The target is a flavin reductase family protein from Chloroflexota.

Target sequence: MKQGGAMSQVDGQSFKNILACWTAGITVVSVASRGDWQAITVNSFASVSMQPPFIVLNIANRLDIAAYIRREKHFAISILSDQQLELGKRFAGYYDHLRENRFEGLDCETSALGDPIIDESMAWLSCELQQRIDVGENSMILGKVVEGGWTDDKLPLLYHNRQWGVFQSQEDK

Starting nanobody, numbered sequentially along the chain: QVQLVESGGGLVQAGGSLRLSCAASGFTRTNYPMYWYRQAPGKEREWVAAIGFGGSYIEYADSVKGRFTISRDNAKNTVYLQMNSLKPEDTAVYYCYVRGSQKYWGQGTQVTVSA

This is the structural model for those sequences.
Amino acid sequence: MKQGGAMSQVDGQSFKNILACWTAGITVVSVASRGDWQAITVNSFASVSMQPPFIVLNIANRLDIAAYIRREKHFAISILSDQQLELGKRFAGYYDHLRENRFEGLDCETSALGDPIIDESMAWLSCELQQRIDVGENSMILGKVVEGGWTDDKLPLLYHNRQWGVFQSQEDK
Amino acid sequence: QVQLVESGGGLVQAGGSLRLSCAASGFTRTNYPMYWYRQAPGKEREWVAAIGFGGSYIEYADSVKGRFTISRDNAKNTVYLQMNSLKPEDTAVYYCYVRGSQKYWGQGTQVTVSA
């Protein structure tokens, strides 16, 4: 533990270090606009309400997908399995050669609202935009879930301490 | 070998009707949304209409609402654009479009509306 771990003012590096201690699942948030697809890897996904079914996520305002969500007012979320590490990296921008088409070589199902869904994901959600709240350089996106699916036979892709990981249960069986 | 083949274009008087078709083949999936775009001389290509696989997702550009109807026959993997009350400003090459792993465009079909 570094000296001075508790501070009255949190600087940017200390905040990043604190957040790195938190483990998150990996999602791909996607939206289509007139046949043009945008998607981004997001680990800020959380549930908000069961009835009505709401979720929240955070998107940087500078990204094209933020403008797509504002215009189209719908989006999809694919919750990635541990067999989908390369897709998690792809939509996080790790591969410069895919910059012009992040979906190269990928066929996708589409939701009833027309948004692409990542094949073989553990689960997916289709959302209508309920509310968008600007918070600094990001927006909180509140989505009302209108469609979704899941499977029982997959384990999640995880992100912890700036590392990609897999779930290992501490429950026997 | 993805192919999108448009047909049904032609010359028509203002106020008339045409029906465009786009037959799709070579796709691994048949459940993609399908789109119509058009490009008038000297102008950029513009979106006209969209239809989802189940038919529940249908949208139109404001300039064609109420005059154009998009529909789809999934058994034939074909999308249609019924164009009624045609105006000279509808003159354009009309393109079928599908987004999948890449952007797939048809060759286009010319629609000319005379005054």

All structures and binding effects described here are predicted, and none has been measured.

The first mutant, Pro33Ser/Arg99Ser/Lys103Arg, sends computed binding sharply down. In the starting nanobody, CDR1 Pro33 rests on target Thr110, while CDR3 Arg99 lies against target Gly35 and Trp37 and hydrogen-bonds to target Asn101. Lys103 only grazes the target. The mutant cannot be placed reliably, perhaps because small serines leave those surfaces uncovered, and the start remains the working design.

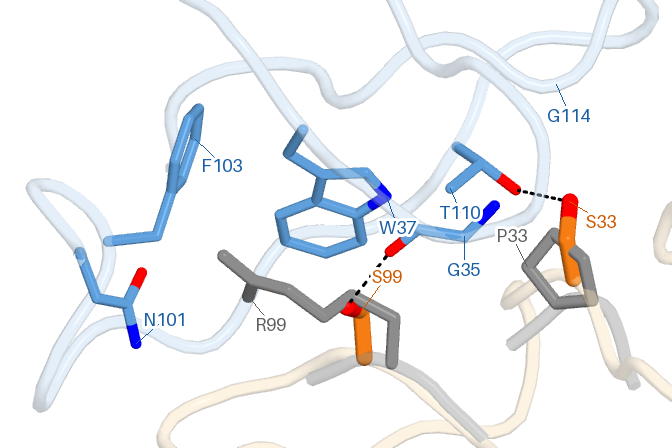
Arg99Ser and Pro33Ser near target Gly35, Trp37, Asn101 and Thr110, with old side chains gray, new ones orange and target residues blue. In every panel, a dashed line is a polar contact in that particular model; the text goes by what most predictions agree on, which may be fewer bonds.

Tyr35Phe, in CDR1, is computed to be unfavorable. Either ring sits against target Arg34 and Gly35, but only tyrosine hydrogen-bonds to the Gly35 backbone, so the missing hydroxyl is the likely cost.

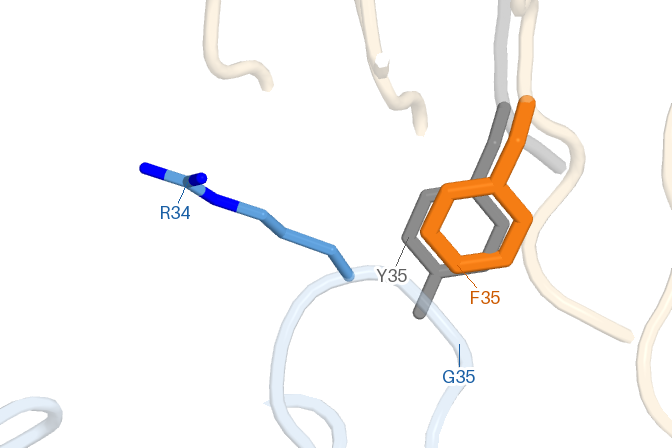
Tyr35Phe beside target Arg34 and Gly35.

With Gly100Phe in CDR3, predicted affinity decreases. The ring merely brushes target Trp37, as glycine did. Meanwhile, binder Asn31 and Tyr32 lose their hydrogen bonds to target Glu109 and Asp107, respectively, suggesting that the added bulk disturbs CDR1.

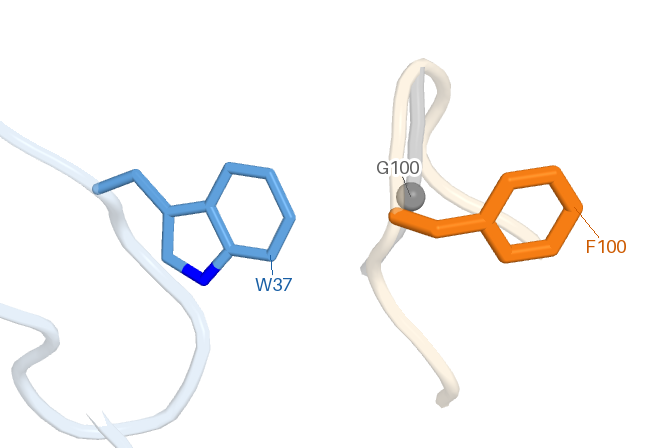
Gly100Phe near target Trp37.

Arg29His/Asn31Arg improves the modelled interface and becomes the working design. CDR1 position 29 gives up salt bridges to target Glu109 and Asp119, but histidine hydrogen-bonds to the backbone of target Asp107 and Cys108. Where Asn31 bonded to Glu109, Arg31 reaches target Glu147 for a salt bridge and pairs its main chain with that of target Thr110. The loop appears better seated on this acidic stretch, though neither change can be credited alone.

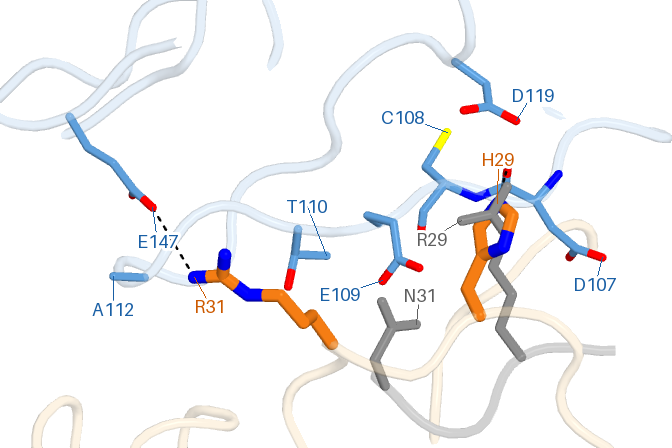
Arg29His/Asn31Arg with target Asp107 to Thr110, Asp119 and Glu147.

Computed binding falls steeply for Arg99Gln/Gln102Glu, and no dependable complex emerges. Arg99, which now also forms a salt bridge with target Asp36, loses its charge, while the peripheral position 102 gains a negative one near target Glu104. Both changes plausibly sit poorly with an acidic surface.

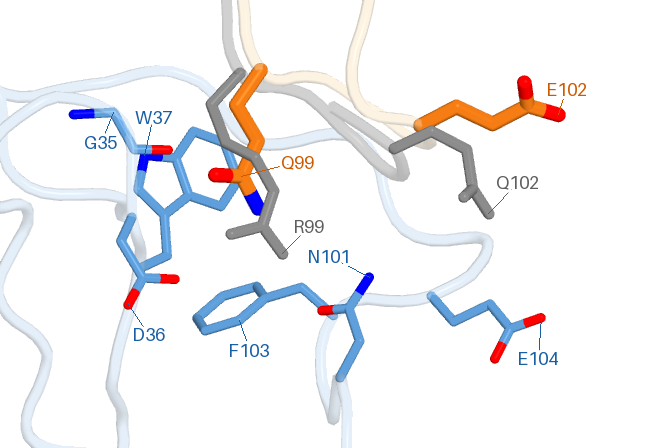
Arg99Gln/Gln102Glu near target Asp36, Trp37, Asn101 and Glu104.

In CDR2, Tyr57Val/Glu59Phe is inferior by the score. Tyr57 lightly touches target Glu72, His74, Ala112 and Leu113, whereas the shorter valine only skims Ala112. Removing Glu59 should relieve repulsion from target Glu72, but Phe59 finds no lasting partner.

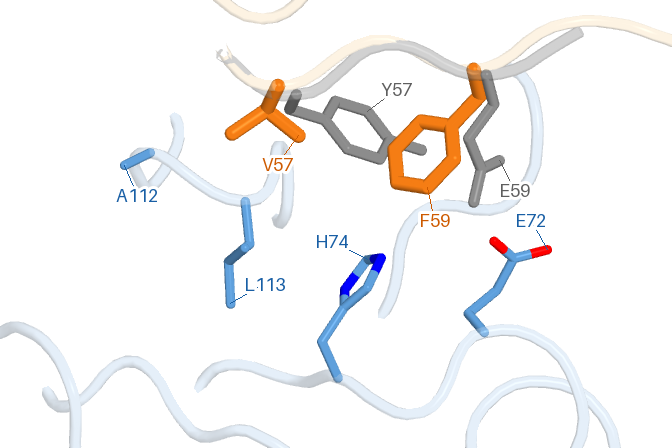
Tyr57Val/Glu59Phe near target Glu72, His74, Ala112 and Leu113.

Predicted affinity increases with Tyr57Phe, which is carried forward. Without its hydroxyl, the ring settles against target Leu113 and Gly114, and binder Ser56 now meets target Ala112 and hydrogen-bonds to its backbone. A nonpolar ring seems to fit this patch more closely.

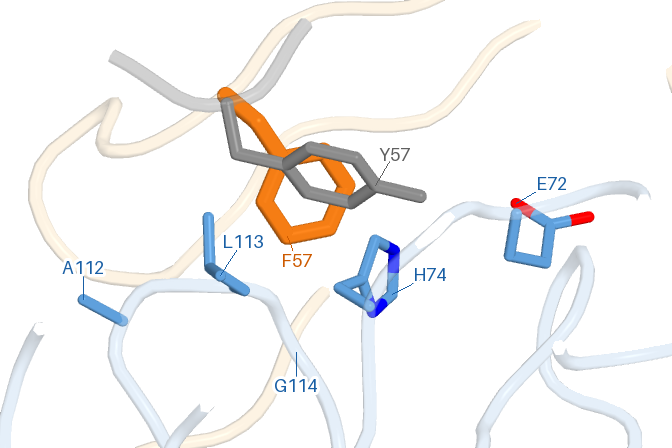
Tyr57Phe with target Ala112, Leu113 and Gly114.

The modelled interface deteriorates with Thr28Tyr/Ser56Tyr. The tyrosines keep contact with target Asp107 and Ala112, respectively, but lose the hydrogen bonds that the small hydroxyl side chains made there. Binder His29 gains polar contacts, yet Arg31 loses its main-chain pairing with target Thr110, as though the larger residues shift CDR1.

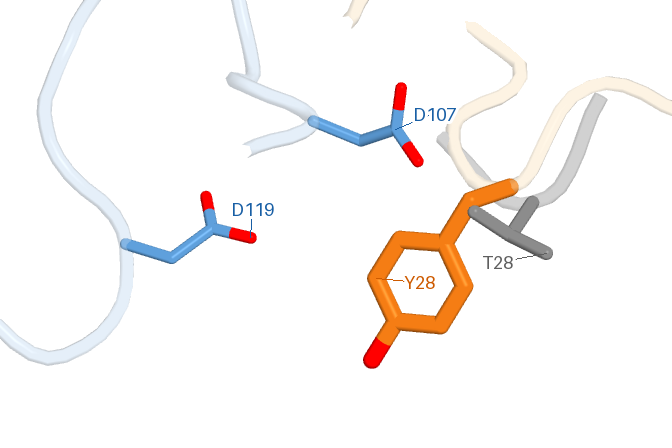
Thr28Tyr near target Asp107 and Asp119.

His29Arg/Gly100Gln/Gln102Gly is computed to be strongly unfavorable. Arg29 recovers its salt bridges to target Glu109 and Asp119 but leaves Asp107 and Cys108, and binder residues 28, 30 and 31 lose hydrogen bonds to the same stretch. Gln100 only grazes target Trp37, and Gly102 makes no stable contact. The salt bridges apparently cannot make up for the loosened loop.

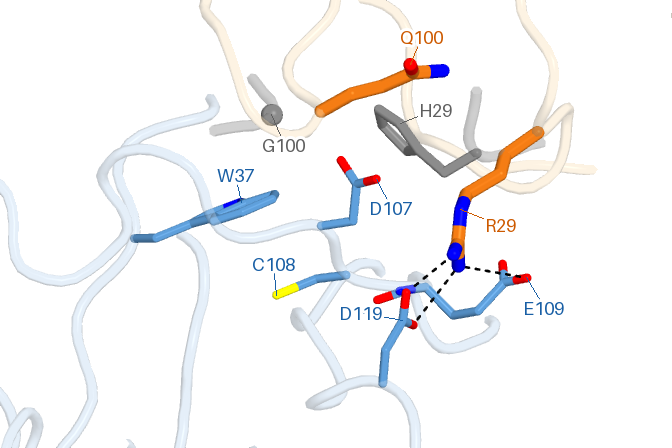
His29Arg and Gly100Gln near target Trp37, Asp107 to Glu109 and Asp119.

Arg99Gly on its own causes a large drop in predicted affinity. Glycine can neither cover target Gly35 and Trp37 nor bond to target Asn101 as arginine does. Neighboring CDR3 residues find new contacts, but binder Tyr97 loses its bond to the Gly35 backbone and CDR1 loses main-chain bonds too. Arg99 seems to steady the interface well beyond its own site.

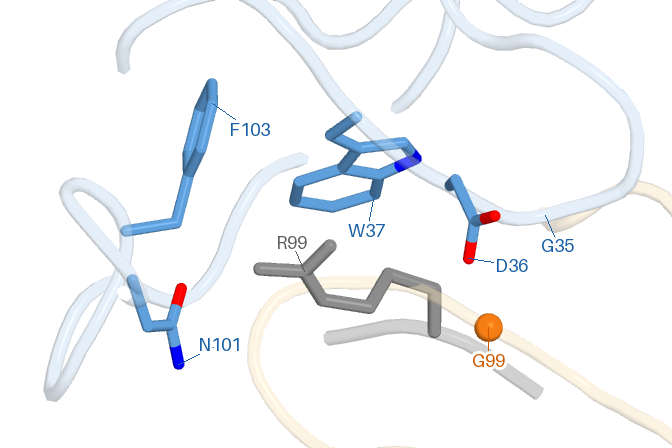
Arg99Gly with target Gly35, Asp36, Trp37 and Asn101.

For Phe57Asp, computed binding goes down substantially. The close contact with target Leu113 and Gly114 fades, and binder Ser56 lets go of target Ala112. A short, charged side chain is probably a poor match for this nonpolar patch.

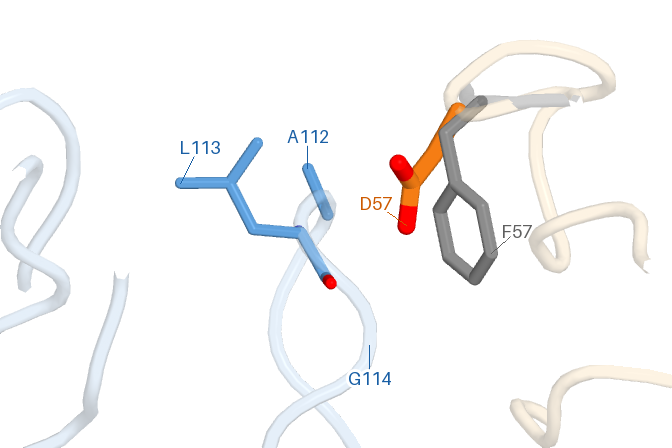
Phe57Asp beside target Ala112, Leu113 and Gly114.

His29Lys/Thr30Arg/Gly100Gln is superior by the score and becomes the working design. Lys29 stays against target Asp107 and Cys108, extends to Glu109 and forms a salt bridge with Asp119. Arg30 keeps threonine's main-chain bond to Glu109, and its charge may suit the acidic surroundings. Gln100 now lies on Asp107 and hydrogen-bonds to the Cys108 backbone, which it did not do in the earlier mutant, so its role seems to depend on its neighbors.

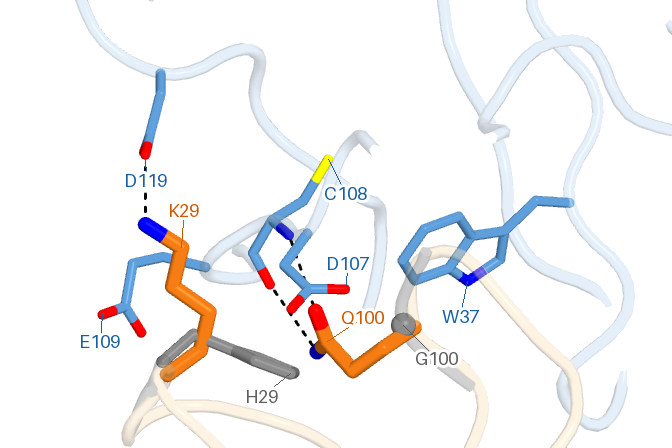
His29Lys and Gly100Gln with target Asp107, Cys108, Glu109 and Asp119.

Phe57Pro/Gln100Gly/Ser101Ile makes the modelled interface much worse. Pro57 keeps target Leu113 but not Gly114, and binder Ser56 detaches from target Ala112. Gly100 gives up target Asp107 and Cys108. Ile101 still lies along target Gly105 and Leu106, but lacks the serine's hydrogen bonds to target Asn101 and Asp107. With both CDR2 and CDR3 affected, the blame cannot be apportioned.

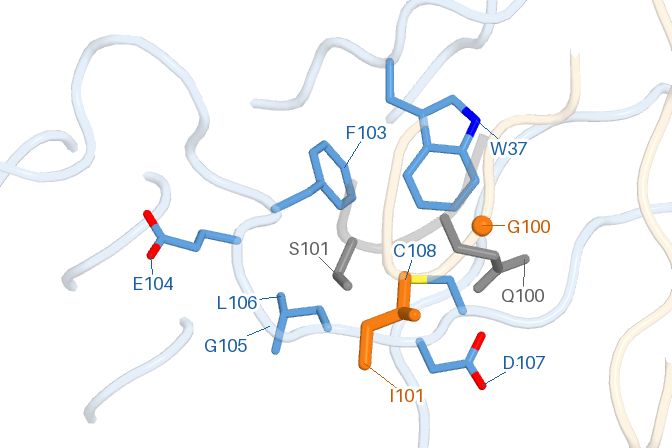
Ser101Ile and Gln100Gly near target Gly105 to Cys108.

Predicted affinity decreases markedly with Gln100Ile/Lys103Val. Ile100 still meets target Asp107 and bonds to Cys108 through its main chain, while position 103 loses a glancing contact with target Asp36. These local differences hardly explain so large an effect, though binder Thr28, Arg99 and Ser101 also lose contacts.

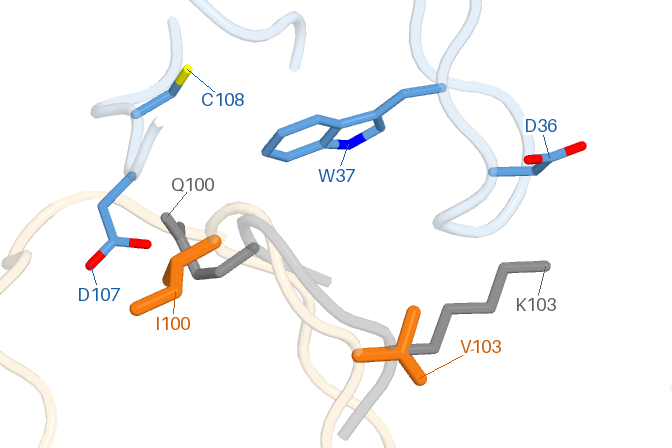
Gln100Ile/Lys103Val near target Asp36, Asp107 and Cys108.

Arg31Leu/Tyr35Glu is far inferior by the score, and its position on the target becomes uncertain. Leucine cannot replace the salt bridge to target Glu147, and glutamate removes the ring that lay on target Arg34 and Gly35. Either loss could matter.

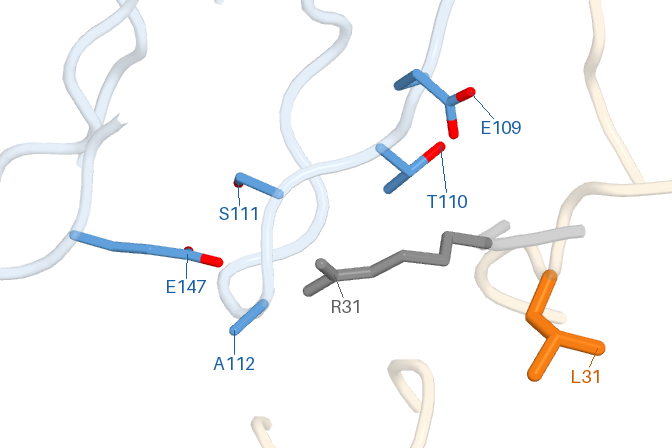
Arg31Leu near target Glu109, Thr110 and Glu147.

Lys29Arg/Pro33Ala/Phe57Tyr leaves computed binding about level, and the working design stands. Arg29 preserves the lysine's contacts and adds a bond to the backbone of target Asp107, so arginine can fit here. Ala33 draws back from target Thr110 and Gly114, Tyr57 trades Gly114 for target His74, and binder Ser56 loses target Ala112. Gains and losses may be cancelling.

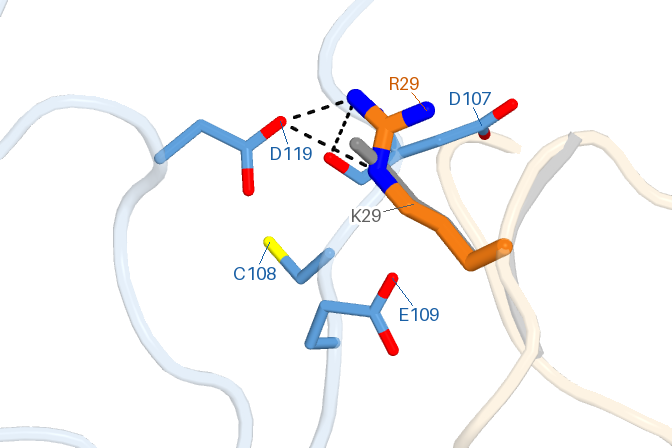
Lys29Arg with target Asp107, Cys108, Glu109 and Asp119.

The single change Arg99Ile lowers predicted affinity. Isoleucine covers target Gly35, Asp36 and Trp37, but makes neither the salt bridge to Asp36 nor the hydrogen bond to target Asn101. The penalty is milder than glycine's was, suggesting that both bulk and polar bonding count.

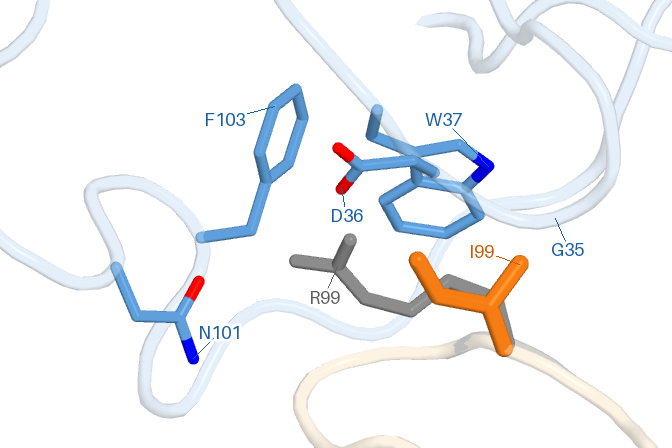
Arg99Ile with target Gly35, Asp36, Trp37 and Asn101.

Arg31Lys/Tyr32Arg/Pro33Leu is computed to be unfavorable. Lys31 keeps the main-chain bonds to target Glu109 and Thr110 but misses Glu147, perhaps for lack of arginine's reach. Arg32 stays marginal, like the tyrosine, and Leu33 takes over proline's contacts. Binder Thr28, Arg30 and Ser56 also lose hydrogen bonds.

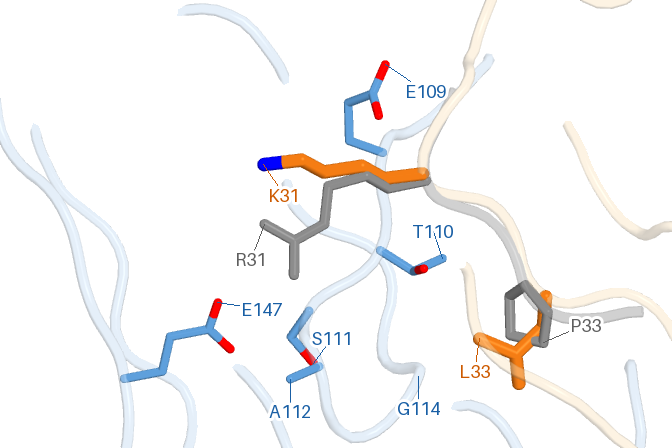
Arg31Lys and Pro33Leu near target Glu109, Thr110, Gly114 and Glu147.

The best design overall thus differs from the start by Arg29Lys/Thr30Arg/Asn31Arg/Tyr57Phe/Gly100Gln. Its computed binding is far better, and its interface is predicted with confidence.

Final sequence: QVQLVESGGGLVQAGGSLRLSCAASGFTKRRYPMYWYRQAPGKEREWVAAIGFGGSFIEYADSVKGRFTISRDNAKNTVYLQMNSLKPEDTAVYYCYVRQSQKYWGQGTQVTVSA

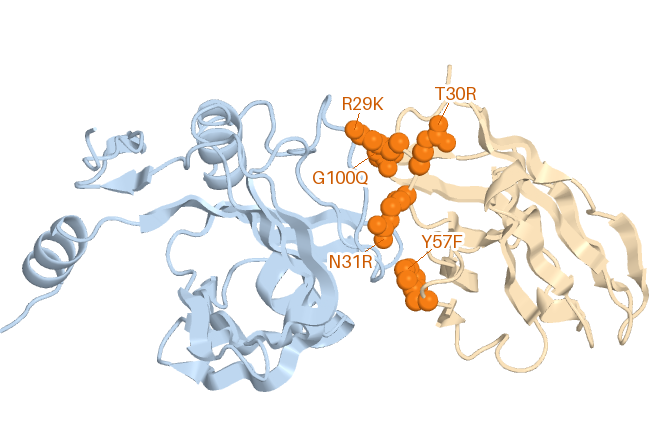
The final complex, with the target pale blue, the binder pale orange and side chains that differ from the start as orange spheres.

Along the target's acidic stretch from Asp107 to Thr110, the predictions favor a basic CDR1 that keeps its main-chain hydrogen bonds. Lysine or arginine at binder position 29 pairs with target Asp119, and Arg31 with target Glu147. Binder Thr28, Gln100 and Ser101 add polar contacts along the same stretch, although these residues were never varied alone in the final setting.

Around target Arg34 to Trp37, the predictions favor binder Arg99 for both its bulk and its charge, and Tyr35 for its hydroxyl, with Tyr37, Trp47 and Tyr97 in support. At target Ala112 to Gly114, they favor phenylalanine at binder position 57 beside the small Ser56.

The changes to avoid, by these predictions, are shrinking or neutralizing Arg99, removing the Tyr35 hydroxyl, putting a short or acidic side chain at 57, and adding aromatic bulk, as at 100, that costs CDR1 its hydrogen bonds.